# Mutations in a helical minibinder against an ImmA/IrrE family metallo-endopeptidase

A tyrosine on a loop of the target is the landmark of this binding site, with side chains from both helices of a 63-residue minibinder gathered around it. The target is an ImmA/IrrE family metallo-endopeptidase from Mycobacteriaceae, possibly a single domain of the protein. All structures and binding effects described here are computed estimates, and none has been tested by experiment.

Target sequence: MTLRRGFKSESERIAAEQRQRLDLEADAPINPFALLSSHGITIRTPRDVHAMAVMPADTVEILTVGADYWSAITVRTPAGTVVVHNPQHERPRQHSNLTHELAHVLLGHTPGALQTVGGCVMRDFDEIQEEEAACLGDTLLAPRAALATAARRRLNLMQTAEWLGASTQLTRYRANTTGITRQYRGFASS

Starting binder sequence: MSEEEEEEKEKMEKFAERLIQNLEKFAEKVEKEKDNEELQEALAIFIAMVAAFIKSVIKKFSR

Folding the sequences together gives this model.
Amino acid sequence: MTLRRGFKSESERIAAEQRQRLDLEADAPINPFALLSSHGITIRTPRDVHAMAVMPADTVEILTVGADYWSAITVRTPAGTVVVHNPQHERPRQHSNLTHELAHVLLGHTPGALQTVGGCVMRDFDEIQEEEAACLGDTLLAPRAALATAARRRLNLMQTAEWLGASTQLTRYRANTTGITRQYRGFASS
Amino acid sequence: MSEEEEEEKEKMEKFAERLIQNLEKFAEKVEKEKDNEELQEALAIFIAMVAAFIKSVIKKFSR
Repeated sequence: MTLRRGFKSESERIAAEQRQRLDLEADAPINPFALLSSHGITIRTPRDVHAMAVMPADTVEILTVGADYWSAITVRTPAGTVVVHNPQHERPRQHSNLTHELAHVLLGHTPGALQTVGGCVMRDFDEIQEEEAACLGDTLLAPRAALATAARRRLNLMQTAEWLGASTQLTRYRANTTGITRQYRGFASS
Repeated sequence: MSEEEEEEKEKMEKFAERLIQNLEKFAEKVEKEKDNEELQEALAIFIAMVAAFIKSVIKKFSR
């Protein structure tokens, strides 16, 4: 699936704007928990939802055992937007899950309608929306400007990932696709 | 599909069925307390979590 023209550049501008929102430089690491909170988004876990209303006893356990089958969801409620995320994932993955959901919010994406609670058909998420959210979400966490700074400071891949709060896999992917590995020879290039 | 993948599929399908049953029980509770905004919010979140889990299971074990 191909992103619309200019989306990657727009994603970099958005990442800088979100950093400015938190009084950060465009090349600084960003804390996704703080970023979502700055937008008035409530972050919850399945345990938090259980605490709100006693759900049937094994609900949290099932979602815990099934951790590989869900990452995060965005729910619009009368009280505001809630993101429920999987706390069983490693912290860098939690960060990517959160920026992915925030990307849906920033882009004005509407979650697919759920017509299947009594019906037989489940609808897939819009593939275009998911590609846009993946691109913007990855960019929010690992923007080109931050990668360039890491390269100038001669950080290796692992040091850069740790500094950004991102996985090494994501950090390598971002450095390759943004051209950082070409511009700064030796940075994560092999 | 390998035997191990078939067993995992069956396990996740049983989890999905139980989540649906739990959702139905919880929805009945919320119906009886319609003025409770916290329960209404929890129900909306629970529906979304169950739907996400089911969609993921279907996607992983279908083509």

The tyrosine is target Tyr69. Beside it, the binder's first helix follows the target helix bearing Asp58, Thr59, Ile62 and Val65, while its second crosses a largely nonpolar surface that includes target Val49, Ile73 and Val75. Each mutant is built on and compared with the reference, the best design so far, which is initially the starting binder. All mutations are in the binder.

## 1. N22V and F46E

Binder Asn22, in the first helix, rests against target Pro56 and hydrogen-bonds to Asp58 and Thr59. Binder Phe46, in the second, contacts target Met55 and Thr59. Replacing both is predicted to be deleterious, and the mutant cannot be placed reliably on the target. Valine cannot make the side-chain hydrogen bonds, and glutamate brings charge to a mostly nonpolar patch, so either could be responsible.

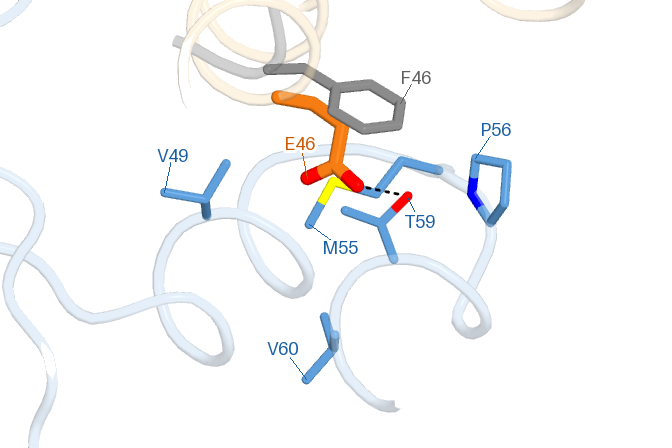
F46E near target Met55, Pro56 and Thr59, with the old side chain in gray, the new one in orange and target residues in blue. Only one of the repeated predictions is pictured each time, with dashes for its possible hydrogen bonds; the text counts only contacts that most of the models share.

## 2. F26V

Binder Phe26, further along the first helix, lies against target Ala53 and Pro56. The change to valine is predicted to be neutral, so the reference stands. Val26 touches target Met55 instead, while binder Ala42 gains target Met52 and Ala53, and binder Ala48 gains target Met122. These contacts may offset the loss of the ring.

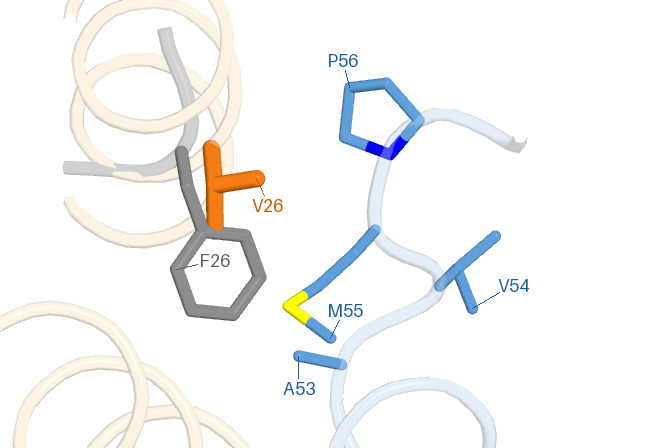
F26V beside target Ala53, Met55 and Pro56.

## 3. E8Y and L19W

In the first helix, binder Glu8 hydrogen-bonds to target Tyr69, and binder Leu19 sits against target Thr59 and Ile62. With aromatics at both positions, the mutant is predicted to bind worse, and its orientation is uncertain. Tryptophan may be too bulky between the helices, although losing the glutamate's hydrogen bond could also matter.

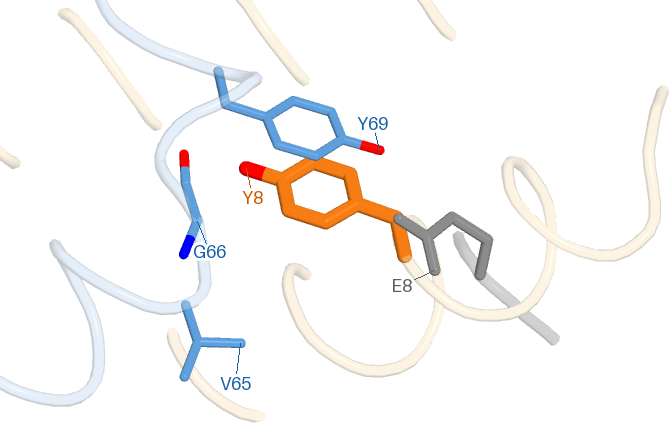
E8Y near target Val65, Gly66 and Tyr69, with the mutant superimposed on the reference pose.

## 4. E38L and L39R

Early in the second helix, binder Glu38 touches target Met52 and binder Leu39 touches target Ala53. The calculation shows no clear preference for the mutant, which is not retained. Both contacts persist, Arg39 adds a hydrogen bond to the backbone of target Ala53, and binder Ala42 and Ala48 gain target Met52 and Met122, respectively. This edge of the interface seems to accept varied chemistry.

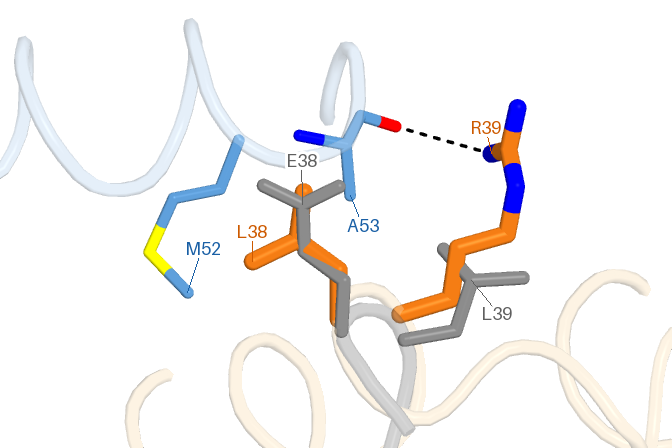
L39R and E38L beside target Met52 and Ala53.

## 5. E38R

This mutation reverses the charge of binder Glu38, the neighbor of target Met52. Its predicted effect is negligible, and the reference is unchanged. Arg38 keeps the contact and hydrogen-bonds to the methionine's backbone, but such a bond probably gains little where water can do the same job.

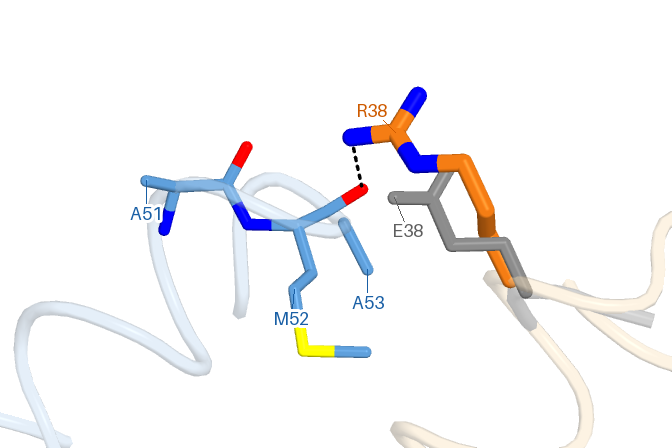
E38R beside target Ala51, Met52 and Ala53.

## 6. F15A, L19V and E38D

Three binder side chains are shortened: Phe15, which covers target Ile62 and Val65; Leu19, which meets target Thr59 and Ile62; and Glu38, beside target Met52. The combination is disfavored by the calculation and yields no dependable complex. Reduced nonpolar coverage of target Ile62 is a plausible cause, though the mutations are not separated here.

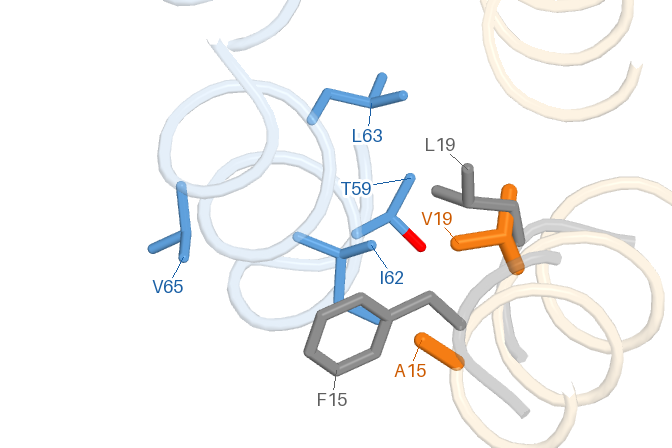
L19V and F15A facing target Thr59, Ile62, Leu63 and Val65.

## 7. F53M

Binder Phe53, in the second helix, lies against target Gly66 and Tyr69. Methionine here is predicted to be deleterious. It only grazes target Tyr69 and Trp70. Binder Phe15 picks up target Gly66 and Tyr69, but binder Glu8 loses its hydrogen bond to the tyrosine, among other changes along the first helix. A flat ring probably covers the surface left open by glycine better than a flexible chain does.

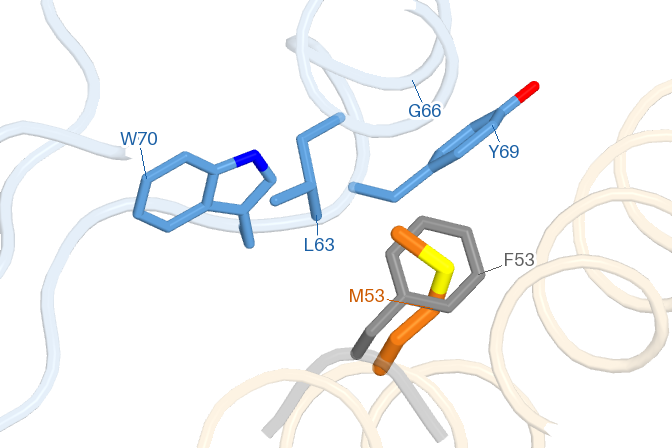
F53M near target Gly66, Tyr69 and Trp70.

## 8. L19V

Binder Leu19, the partner of target Thr59 and Ile62, now becomes valine on its own. The predicted effect is negative, with no well-defined binding mode. This mutation is therefore sufficient for a predicted loss, and may account for mutant 6. Valine is shorter and less suited to a helix; together with mutant 3, the result suggests that leucine's size and shape matter.

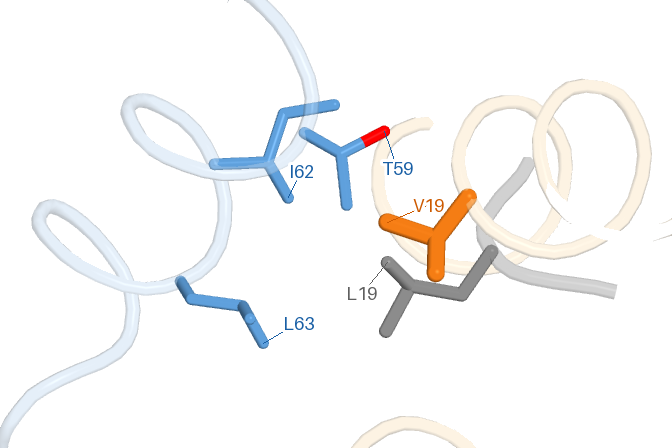
L19V opposite target Thr59, Ile62 and Leu63.

## 9. A42S and S56L

In the second helix, binder Ala42 lightly brushes target Val49, Met52 and Ala53, while binder Ser56 contacts target Tyr69 and hydrogen-bonds to its backbone. The mutant is predicted to bind far worse, and its position on the target is unresolved. Leucine cannot supply that side-chain bond and may crowd the loop, while serine puts a hydroxyl in nonpolar surroundings. Either could contribute.

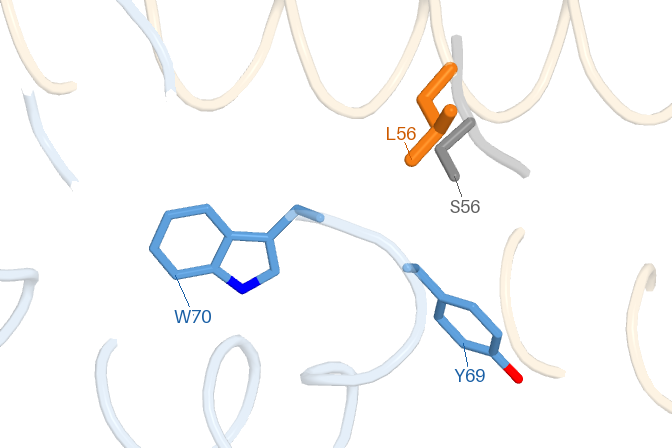
S56L beside target Tyr69 and Trp70.

## 10. A52Q

Binder Ala52, in the second helix, makes only marginal contact with target Tyr69 and Ile73. Glutamine is predicted to be beneficial, and this mutant becomes the reference. Gln52 lies against target Trp70 and Ile73 and hydrogen-bonds to the backbone of Ser71 and Ala72. It appears to fill unused space while satisfying main-chain groups where the loop becomes a strand. That evidently outweighs the contacts lost by binder Leu19, with target Thr59, and binder Met49, with target Pro46 and Val49. Binder Leu23 also gains target Cys120.

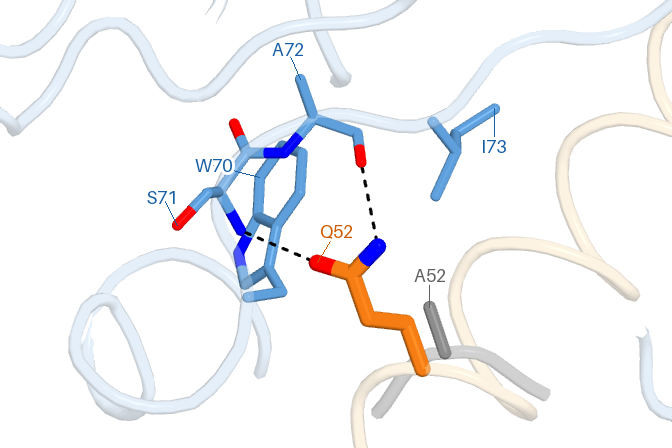
A52Q with target Trp70, Ser71, Ala72 and Ile73.

## 11. K60R

Binder Lys60, near the end of the second helix, rests on target Tyr69. Arginine is predicted to be neutral and is not carried forward. It keeps the contact and adds a hydrogen bond to the tyrosine, while binder Leu23 loses target Cys120. Either long, basic side chain seems adequate here.

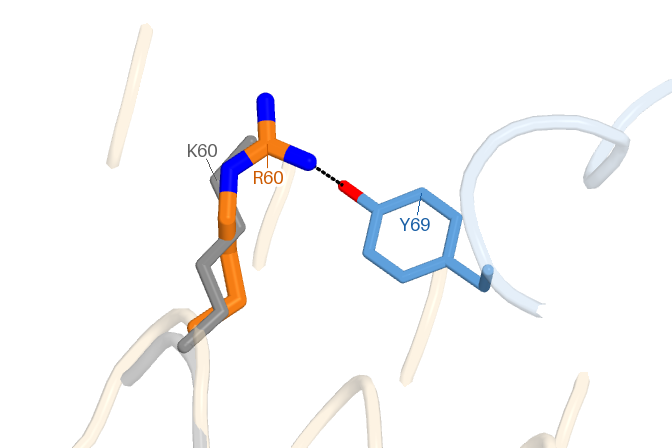
K60R beside target Tyr69.

## 12. N22D, E38M and M49Q

Binder Asn22 touches target Pro56 and hydrogen-bonds to Asp58 and Thr59. Binder Glu38 now scarcely reaches target Met52, and binder Met49 contacts target Leu63 and Trp70. The predicted effect of replacing all three is negative. Asp22 keeps its contacts with target Pro56 and Thr59 but places a like charge near Asp58. Met38 meets target Met52, and Gln49 trades its former partners for target Ile73. Charge repulsion and an amide in a nonpolar region are both plausible costs.

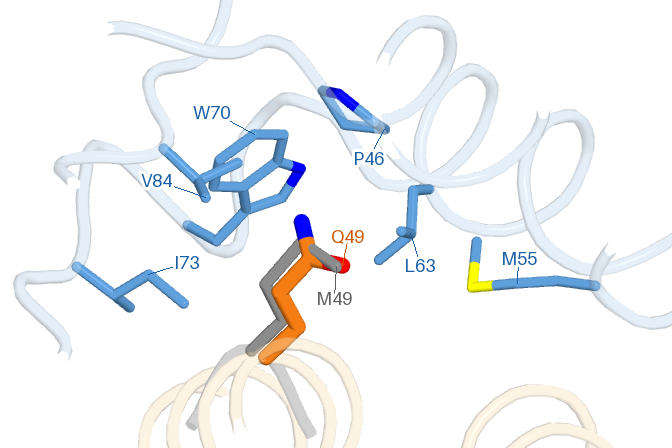
M49Q among target Leu63, Trp70, Ile73 and Val84.

## 13. F26V, I45K and Q52H

Binder Phe26 contacts target Ala53 and Pro56, and binder Ile45 sits among target Val49, Val75 and Val84. Binder Gln52 touches target Trp70 and Ile73 and bonds to the backbone of Ser71 and Ala72. The triple mutant is strongly disfavored by the calculation, with no trustworthy placement. Since F26V alone was neutral in an earlier background, suspicion falls on a lysine buried among valines and a histidine that may not reproduce glutamine's bonds.

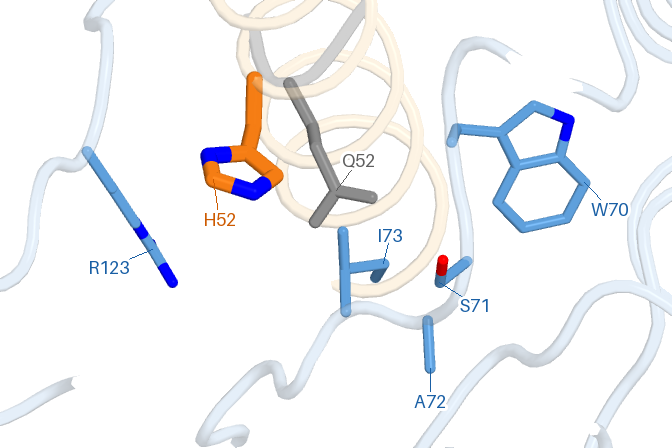
Q52H near target Trp70, Ser71, Ala72 and Ile73, with the mutant overlaid on the reference pose.

## 14. E38T and F46L

Binder Glu38 is at the limit of contact with target Met52, and binder Phe46 lies against target Met55, Pro56 and Thr59. The mutant is predicted to bind better, and both mutations enter the reference. Thr38 settles against target Met52, while Leu46 only skims Met55 and Thr59. Binder Leu19 regains target Thr59, and binder Lys60 hydrogen-bonds to target Tyr69. A smaller, still nonpolar residue at 46 may let the helices seat better, but neither mutation can be credited alone.

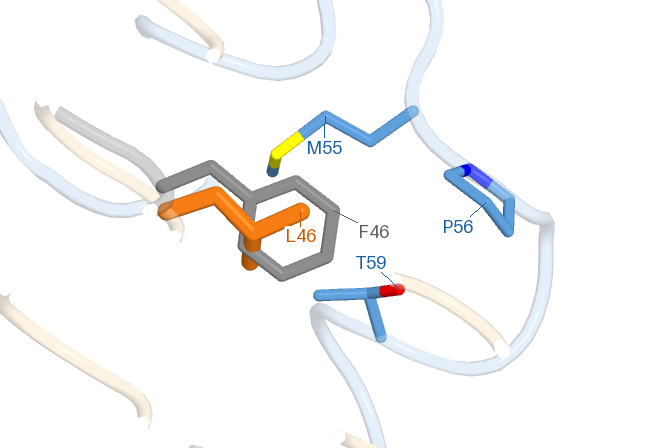
F46L near target Met55, Pro56 and Thr59.

## 15. L19V and I47W

Binder Leu19 contacts target Thr59 and Ile62, whereas binder Ile47, in the second helix, just brushes target Met122. The pair is predicted to be strongly deleterious. Val19 touches target Asp58 and Ile62, and Trp47 finds no consistent partner on the target. The first helix seems to slip: binder Phe15 and Arg18 engage target Glu61, and binder Asn22 loses target Pro56 and its bond to Thr59. This agrees with mutant 8, although tryptophan may add to the cost.

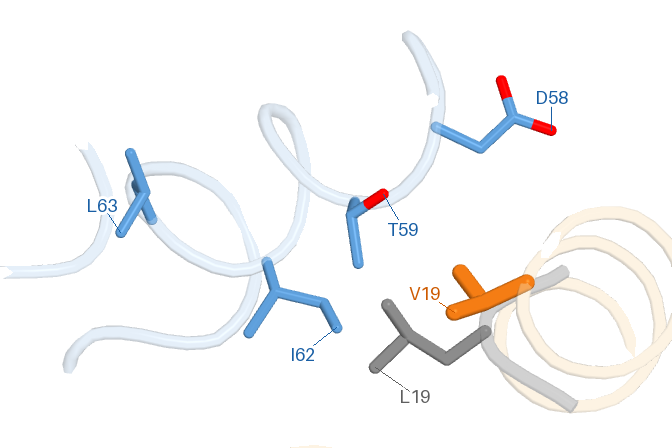
L19V facing target Asp58, Thr59, Ile62 and Leu63.

## 16. R18Q, A44L and K60R

Binder Arg18, in the first helix, touches target Asp58 and Ile62 and forms a salt bridge with the aspartate. Binder Ala44 grazes target Val75, and binder Lys60 rests on and hydrogen-bonds to target Tyr69. The calculation disfavors the mutant. Gln18 retains only target Ile62, Leu44 reaches target Thr77, and Arg60 touches the tyrosine without the bond. Binder Ile45 also loses target Val75. K60R was neutral earlier, so the missing salt bridge or the added bulk at 44 is the likelier cause.

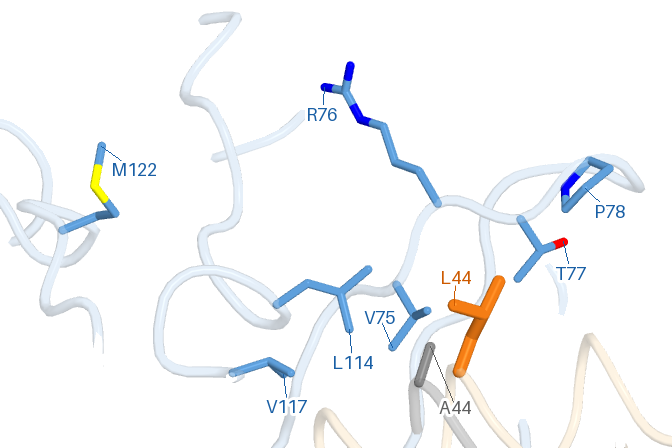
A44L near target Val75, Arg76 and Thr77.

## 17. K55Q, S56N and K59R

Late in the second helix, binder Lys55 now forms a salt bridge with target Asp124. Binder Ser56 touches target Tyr69 and bonds to its backbone, and binder Lys59 has no regular partner on the target. The predicted effect is positive, and the reference takes all three mutations. Asn56 preserves both interactions with the tyrosine, Gln55 and Arg59 make no lasting target contact, and binder Lys60 loses its hydrogen bond. The contacts do not explain the gain.

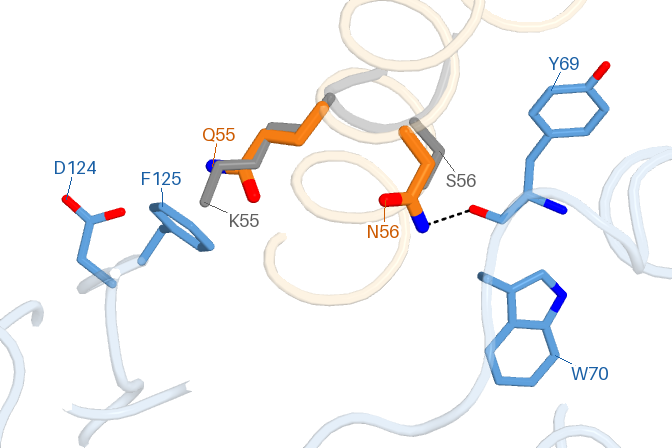
S56N and K55Q near target Tyr69, Trp70 and Asp124.

## 18. F15I and A48F

Binder Phe15 covers target Ile62 and Val65, and binder Ala48, in the second helix, sits against target Ile73. This mutant is predicted to bind much worse. Ile15 keeps both partners, and Phe48 reaches target Val75, Gln115, Val117, Cys120, Val121 and Met122. However, the salt bridge from binder Glu41 to target Arg44 disappears, as do the contacts of binder Ile45 with target Val75 and binder Arg18 with target Asp58. The new ring may wedge the binder out of position, though a cost from F15I cannot be excluded.

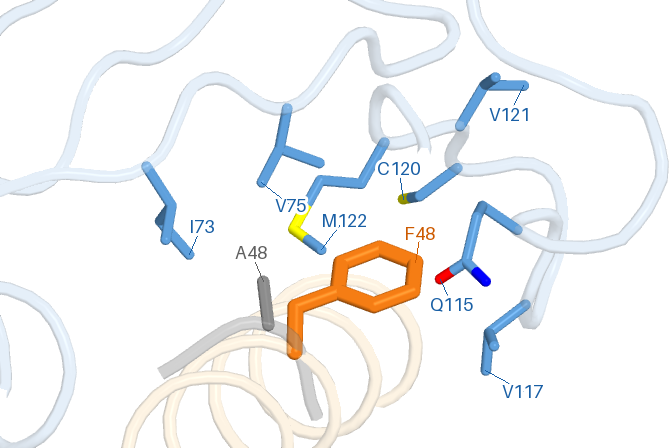
A48F among target Ile73, Val75, Val117, Cys120 and Met122.

## The resulting design and the preferences of the site

The best design overall is mutant 17, which carries E38T, F46L, A52Q, K55Q, S56N and K59R. It is predicted to bind far better than the starting binder, and its interface is modeled with confidence.

Final binder sequence: MSEEEEEEKEKMEKFAERLIQNLEKFAEKVEKEKDNETLQEALAILIAMVAQFIQNVIRKFSR

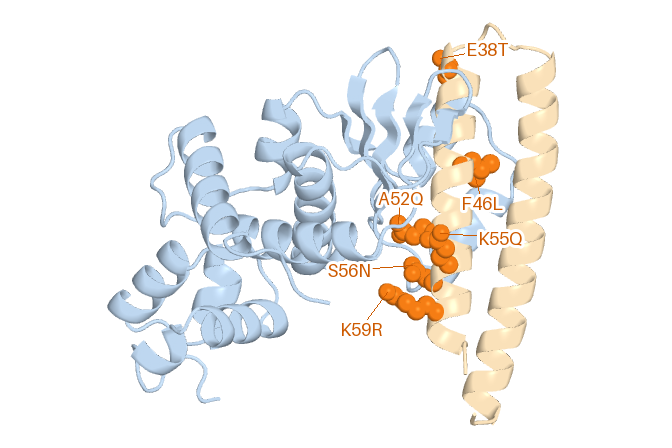
The whole final complex, with the target in pale blue, the binder in pale orange and side chains that differ from the start as orange spheres.

Around target Tyr69, the predictions favor an aromatic ring at binder position 53 and a compact polar residue at 56 that can bond to the backbone. Glutamine at 52, reaching the main chain of target Ser71 and Ala72, is the only predicted gain traced to a single mutation. Along the target's Asp58–Val65 helix, the calculations prefer leucine at binder position 19. Less directly, they support binder Phe15, the Arg18 salt bridge and a neutral hydrogen-bonding residue at 22. The target's nonpolar surface appears best matched by binder Ile45, Leu46 and Met49, with a small residue at 48. Binder positions 26, 38, 39 and 60 tolerate the substitutions tested in the predicted-neutral mutants.

The predictions argue against valine at 19 and methionine at 53. Evidence from combined mutations also cautions against an acid beside target Asp58, charged or polar groups at binder positions 45, 46 and 49, leucine at 56, and bulk that gains new contacts at the expense of established ones.